# Reading a nanobody interface, one substitution at a time

The starting design was a 120-residue nanobody, modelled against a stretch of β-strands in a multi-ubiquitin domain-containing protein from an unclassified Rhizobium.

Target sequence: MTETGTANEHGNEKEQAMTRHLENADGQGQILIGERLSPVAYQVSVEEIDGRYQASVSLHAPRDWLLKQGFKSRATLILANGDRTDVGHDGPVDIGDNVSVILSGAPQSFDDQASLVEKFPELKLGEA

Starting nanobody: QVQLQESGGGLVQAGGSLRLSCAASGSTFSRYIMGWYRQAPGKQRELLASIYSNGVAFYADSVKDRFTISRDNAKNTVYLQINSLKPEDTAVYYCNSLLFLGAYVREEYWGQGTQVTVSS

Backbone model:
């Protein structure tokens, strides 16, 4: 059983950041679409990239529910810590889109775990 | 299909309390976010409180110290305890449910509402 020690798949090394997935966590917050505030759940995904941290938020919603709320392409997500962040879909959502739509926020970078947890207190950081 | 039925509204003097109930027909709420909203005449419907499937609660600042939301999953019922009532709390109070599967919103349901009237 020597497959582990000699199976070097990196014979052609690419210039890649050293990325390690750390955690997926569920957050509880609210979404503001125009003037409508609704409770939602969202997911936080955390990566470690070259000793720094990157966090991304996302949520899935039915197309028809979003349209009923008046959603076009962007909304404000109020995170569990009370901070506001923009989330959105690439382009306007209409009846031609998939029945389940993903709203995503821009990835955010953090130099240390303390600032990361201040932004996302729902994280456990099982290896910190 | 979920049907929501509010009860517990009525006429009450300022400073009084009411306990509103919202019963769901035909299913459990263990996966639902339950919420209470109100709407006064000529005003937009506003979110007052919500309780997530994991039991975490949210309260609007306007009612934070006076209202308490709770849920009883065995009875498929959510409650809103409303204390220290003021005339400006007069409104129709609505129960709302959002069916979640993970981070997905799947369905939304509304009750017919219950009137709360606060006299001075």
């Amino acid at each position: 059983m020597t497959e582990t020690g000699t199976a070097n798949e990196h014979g052609n090394e690419k210039e890649q950041a050293m990325t390690r997935h750390l955690e997926n966590a569920d957050g509880q917050g609210q979404i503001l679409i125009g003037e409508r505030l609704s409770p939602v759940a969202y997911q936080v995904s955390v990566e470690e990239i070259d000793g720094r941290y990157q966090a991304s938020v996302s949520l899935h919603a039915p197309r028809d529910w979003l349209l009923k709320q008046g959603f076009k392409s962007r909304a404000t997500l109020i995170l569990a810590n009370g901070d506001r962040t923009d989330v959105g879909h690439d382009g306007p959502v209409d009846i031609g889109d998939n029945v389940s739509v993903i709203l995503s926020g821009a990835p955010q970078s953090f130099d240390d775990q303390a600032s990361l947890v201040e932004k996302f207190p729902e994280l456990k950081l099982g290896e910190a | 299909q979920v049907q929501l039925q509010e009860s517990g509204g009525g006429l009450v003097q300022a400073g009084g309390s009411l306990r509103l109930s919202c019963a769901a027909s035909g299913s459990t709420f263990s996966r639902y976010i339950m919420g209470w909203y109100r709407q006064a005449p000529g005003k937009q419907r506003e979110l007052l409180a919500s309780i997530y499937s994991n039991g975490v609660a949210f309260y609007a600042d306007s009612v934070k110290d006076r209202f308490t939301i709770s849920r009883d999953n065995a009875k498929n019922t959510v409650y809103l305890q409303i204390n220290s009532l003021k005339p400006e709390d007069t409104a129709v109070y609505y129960c709302n449910s959002l069916l979640f599967l993970g981070a997905y919103v799947r369905e939304e349901y509304w009750g017919q509402g219950t009137q709360v009237t606060v006299s001075s």

Numbering runs sequentially along each chain rather than following an antibody scheme. The nanobody's I33 (CDR1), S50 and Y52 (CDR2), and L98 (CDR3) gathered around the target's P39. Y52 also lay against target Q28 and hydrogen-bonded to Q30 and the backbone of G29. Nearby, the nanobody's F58 rested on target Q30, and its framework residue L47 on target L37.

All structures and binding effects here were computed rather than measured, and may be mistaken. Each candidate was made from, and compared with, the parent sequence, meaning the best design up to that point. Substitutions always refer to the nanobody.

## Candidate 1: F58G

F58G was predicted to be very harmful. The CDR2 phenylalanine had covered target Q30, and with glycine the model found no reliable binding pose. Losing the ring probably uncovered that surface, and glycine may also have loosened the backbone.

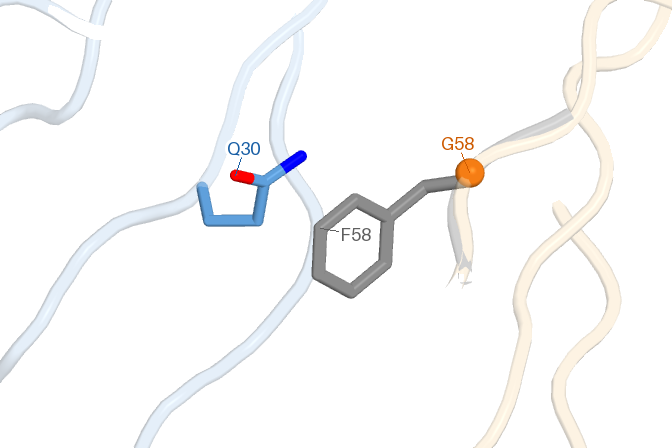
F58G laid onto the parent's pose by target Q30, with the old side chain in gray, the new in orange and target residues in blue, as in all close-ups. Throughout, dashed lines are the polar contacts of just the one model drawn; the description keeps to bonds found in a majority of the models.

## Candidate 2: S50R and Y104M

Together, S50R and Y104M were predicted to be very harmful. S50 had sat against target P39, while Y104 in CDR3 only grazed target H60 and S100. No convincing complex formed. A long, charged arginine could have crowded the proline, but neither substitution was tested alone.

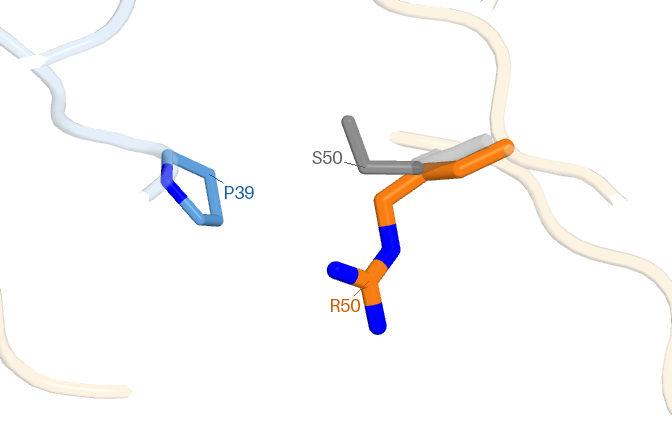
S50R beside target P39.

## Candidate 3: L98I

The prediction for L98I was harmless, with no real gain. Isoleucine met target P39 as leucine had, consistent with their similar size and hydrophobicity. The nanobody's S50 and Y52 lost contact with P39, while Y52 gained packing on target G29 and R106 hydrogen-bonded to P39's backbone. The parent sequence stayed unchanged.

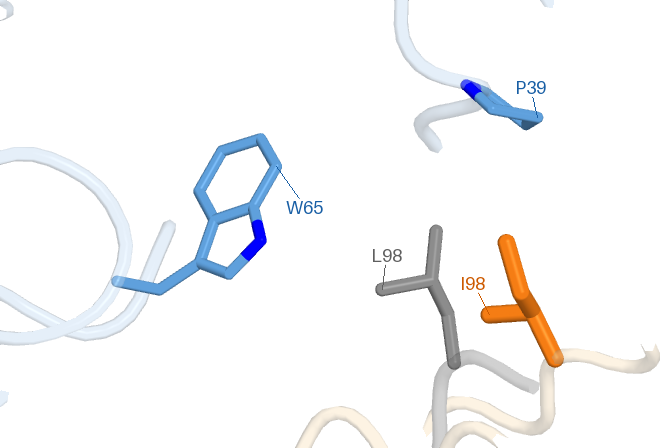
L98I with target P39 and W65.

## Candidate 4: N54F

N54F came out as very harmful in the prediction. This CDR2 asparagine had only brushed target Q28, yet the candidate had no dependable pose. Such a faint contact does not explain the loss; asparagine may have supported the loop's shape.

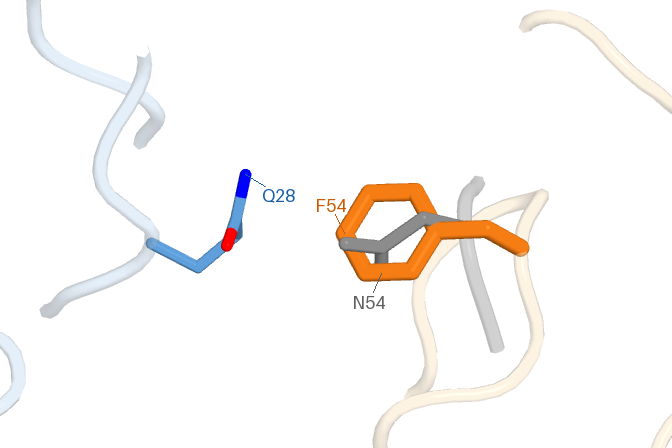
N54F laid onto the parent's pose near target Q28.

## Candidate 5: V105P

V105P was predicted to be harmful. The CDR3 valine had no lasting contact with the target, but the model could not place the proline version with confidence. Proline restricts the backbone and removes an amide hydrogen, so it may have distorted the loop.

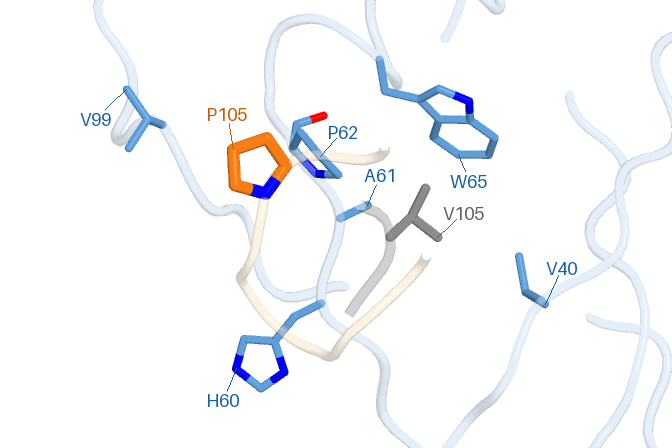
V105P laid onto the parent's pose, with target residues including H60, P62 and W65.

## Candidate 6: E108I

A very harmful effect was predicted for E108I. The CDR3 glutamate had made only glancing contact with target W65, and isoleucine left the pose uncertain. That contact explains little, though the negative charge may have mattered.

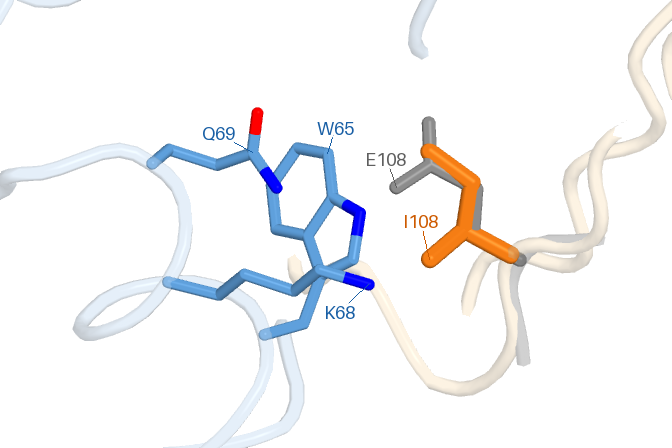
E108I laid onto the parent's pose near target W65, K68 and Q69.

## Candidate 7: Y52E

Y52E was predicted to be harmful, and no reliable pose remained. Tyrosine had combined packing on target Q28 and P39 with hydrogen bonds to G29 and Q30. Glutamate can accept hydrogen bonds, but it probably could not replace a broad ring tipped with a hydroxyl.

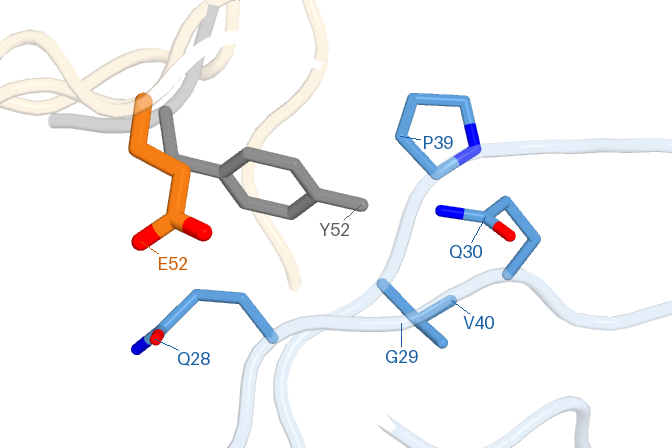
Y52E laid onto the parent's pose among target Q28, G29, Q30 and P39.

## Candidate 8: I33R

The model predicted I33R to be very harmful. Isoleucine had offered a compact nonpolar surface to target P39, whereas the arginine candidate found no settled position. A charged group would likely be costly to bury against proline's hydrocarbon ring.

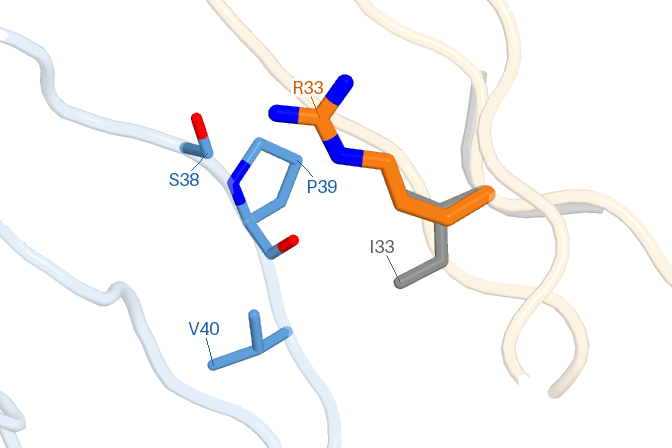
I33R laid onto the parent's pose by target S38, P39 and V40.

## Candidate 9: I33A

I33A was predicted to be harmful, though less so than arginine. Again the pose was uncertain. Alanine is nonpolar but may be too short to reach target P39, suggesting that this position needed bulk as well as hydrophobicity.

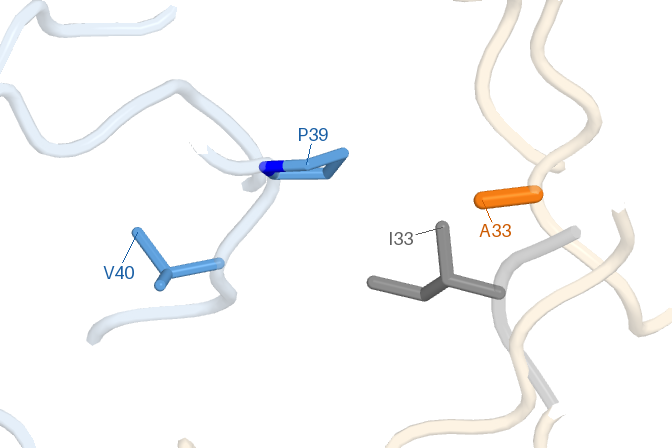
I33A with target P39 and V40.

## Candidate 10: N54S

For N54S, the predicted effect was harmful. Serine kept the position near target Q28 small and polar, yet gave no trustworthy pose. With both serine and phenylalanine disfavored, something specific to asparagine, perhaps its backbone preferences, seemed to matter.

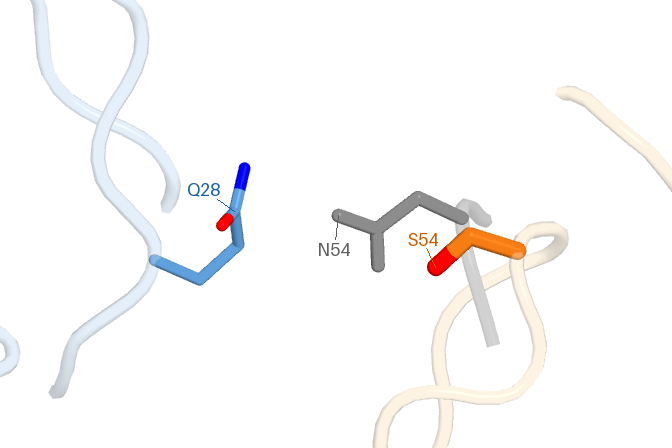
N54S laid onto the parent's pose near target Q28.

## Candidate 11: R106L

R106L was predicted to be helpful. Arginine and leucine alike only skimmed target P62 from CDR3, but elsewhere the nanobody's framework Y37 gained a hydrogen bond to the backbone of target L37. Removing a long, charged side chain may have let the nanobody settle differently. This candidate became the parent sequence.

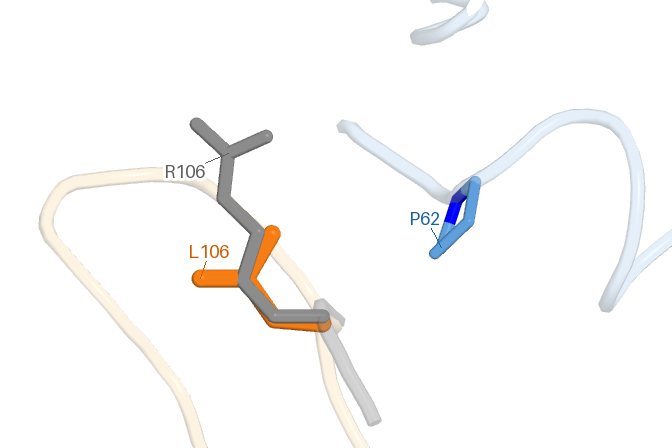
R106L near target P62.

## Candidate 12: Y104F and L106P

Y104F with L106P was predicted to be helpful. Y104 had been packing on target H60 and S100, and L106 had grazed P62; neither replacement kept a steady contact. Instead, the nanobody's L98 shifted from target P39 to W65, while its F100 left target A41 and gained A61 and P62.

A reshaped CDR3 may have presented these hydrophobic side chains better, although neither substitution can take the credit alone. Both were carried into the new parent sequence.

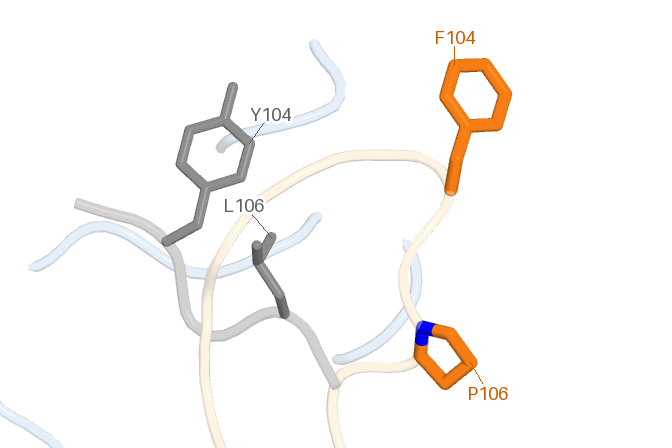
Y104F and L106P, with the old nanobody laid onto the new pose and no target residue close enough to draw.

## Candidate 13: E107D

E107D was predicted to be harmless, without being an improvement. The shorter aspartate kept the charge and the CDR3 contacts with target P62 and W65, and the nanobody's L98 regained target P39. Either acid seemed to fit, and the parent sequence kept E107.

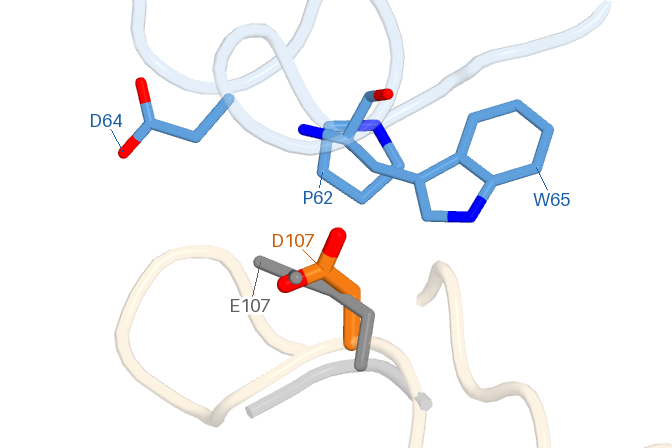
E107D with target P62, D64 and W65.

## Candidate 14: Y52L and F100L

The pairing of Y52L and F100L was predicted to be very harmful and gave no credible pose. Leucine could not supply Y52's side-chain hydrogen bonding near target G29 and Q30, and it offered less surface than F100 had spread over target V40, A61, P62 and W65. Either loss could have contributed.

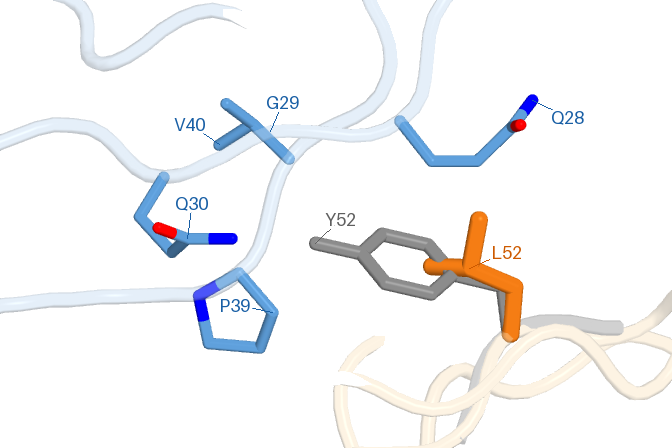
Y52L laid onto the parent's pose among target Q28, G29, Q30 and P39.

## Candidate 15: S50T and Y52F

S50T plus Y52F was also predicted to be very harmful, leaving the complex poorly defined. Threonine added a methyl group beside target P39, while phenylalanine removed the hydroxyl available to target G29 and Q30. Crowding and lost hydrogen bonds were both plausible causes, and this candidate could not separate them.

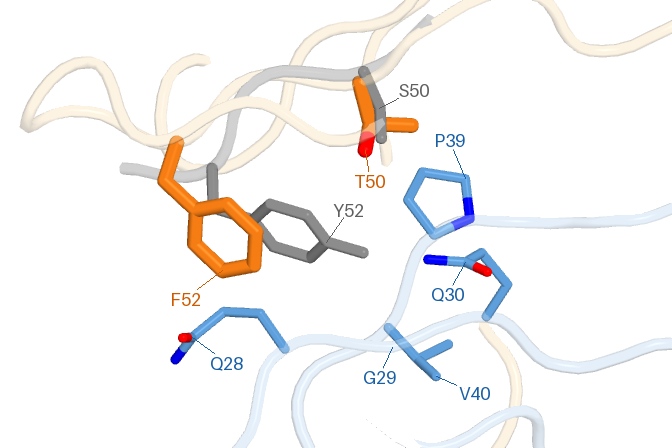
Y52F and S50T laid onto the parent's pose, with target residues including G29, Q30 and P39.

## Candidate 16: N54Y and L98F

Predictions rated N54Y with L98F as very harmful. N54 had lightly touched target Q28 and L98 had rested on target W65; with larger aromatic side chains at both positions, no reliable pose emerged. Earlier replacements of N54 had also fared poorly, but either substitution could have been responsible.

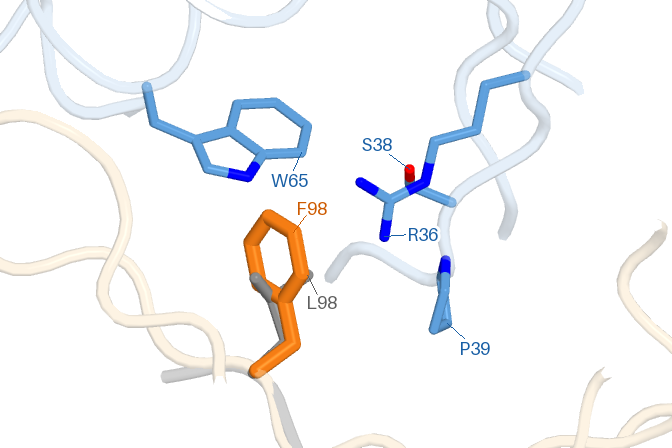
L98F laid onto the parent's pose near target R36, S38, P39 and W65.

## Candidate 17: F100I

F100I was predicted to be very harmful. Phenylalanine had spanned target V40, A61, P62 and W65, whereas isoleucine reached only V40. Hydrophobicity alone was apparently insufficient, and the patch seemed to need the reach of a flat ring.

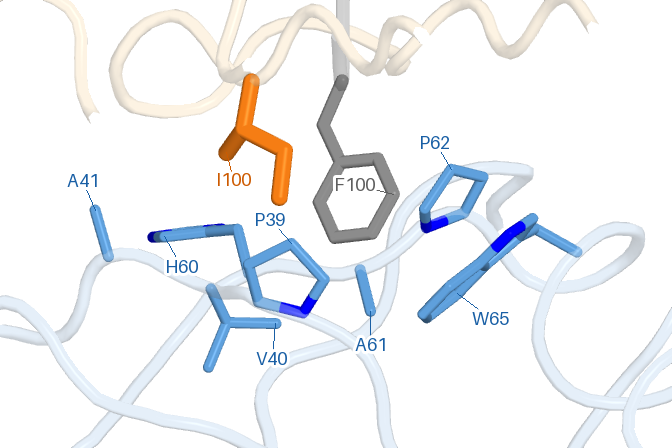
F100I with target residues including V40, A61, P62 and W65.

## Candidate 18: L98F

On its own, L98F was predicted to be very harmful. Phenylalanine still lay against target W65, and the nanobody's F58 even gained contact with target L37. These contacts do not explain the decline, though a rigid ring may have fitted less comfortably than leucine.

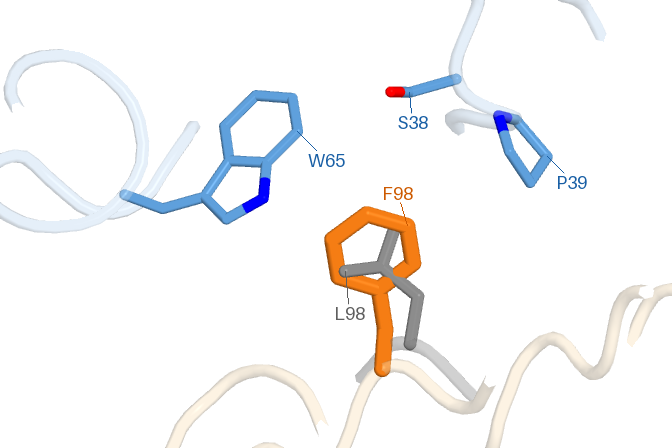
L98F with target S38, P39 and W65.

## The final design

Candidate 12 was the best overall. It differed from the start by Y104F and R106P, the latter reached by way of leucine. Its predicted binding was much better than the starting design's, with moderate confidence in the modelled interface.

Final nanobody: QVQLQESGGGLVQAGGSLRLSCAASGSTFSRYIMGWYRQAPGKQRELLASIYSNGVAFYADSVKDRFTISRDNAKNTVYLQINSLKPEDTAVYYCNSLLFLGAFVPEEYWGQGTQVTVSS

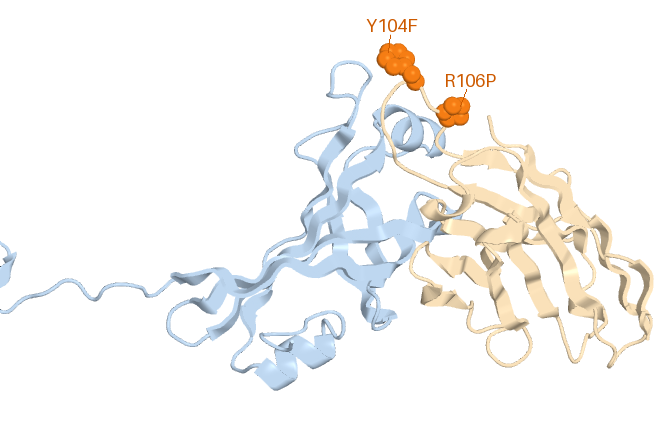
The final complex, with the target in pale blue, the nanobody in pale orange and side chains that differ from the start as orange spheres.

## What this target wants from a binder

The predictions favored close, largely nonpolar packing around target P39, supplied by the nanobody's I33, L47, S50 and Y52. Position 33 preferred isoleucine to a tiny or charged residue. Beside it, target Q28, G29 and Q30 suited a hydrogen-bonding tyrosine at 52 and an aromatic ring at 58, with the nanobody's V56 also covering Q28.

The target patch of V40, A61, P62 and W65 favored phenylalanine at nanobody position 100. Position 98 did better with an aliphatic side chain than an aromatic one, and either acid served at 107.

Polar contacts completed the final model. Target R36 formed a salt bridge with the nanobody's E108, hydrogen-bonded to its Y37 and lay against its W110, while target E35 hydrogen-bonded to framework Q44.

The predictions argued against shrinking the contacting aromatics, placing arginine against target P39, swapping E108 for a hydrophobic residue, or replacing N54 simply because it made little contact. In CDR3, they disfavored proline at 105 but favored F104 together with P106, a pair that seemed to act through its neighbors rather than by touching the target.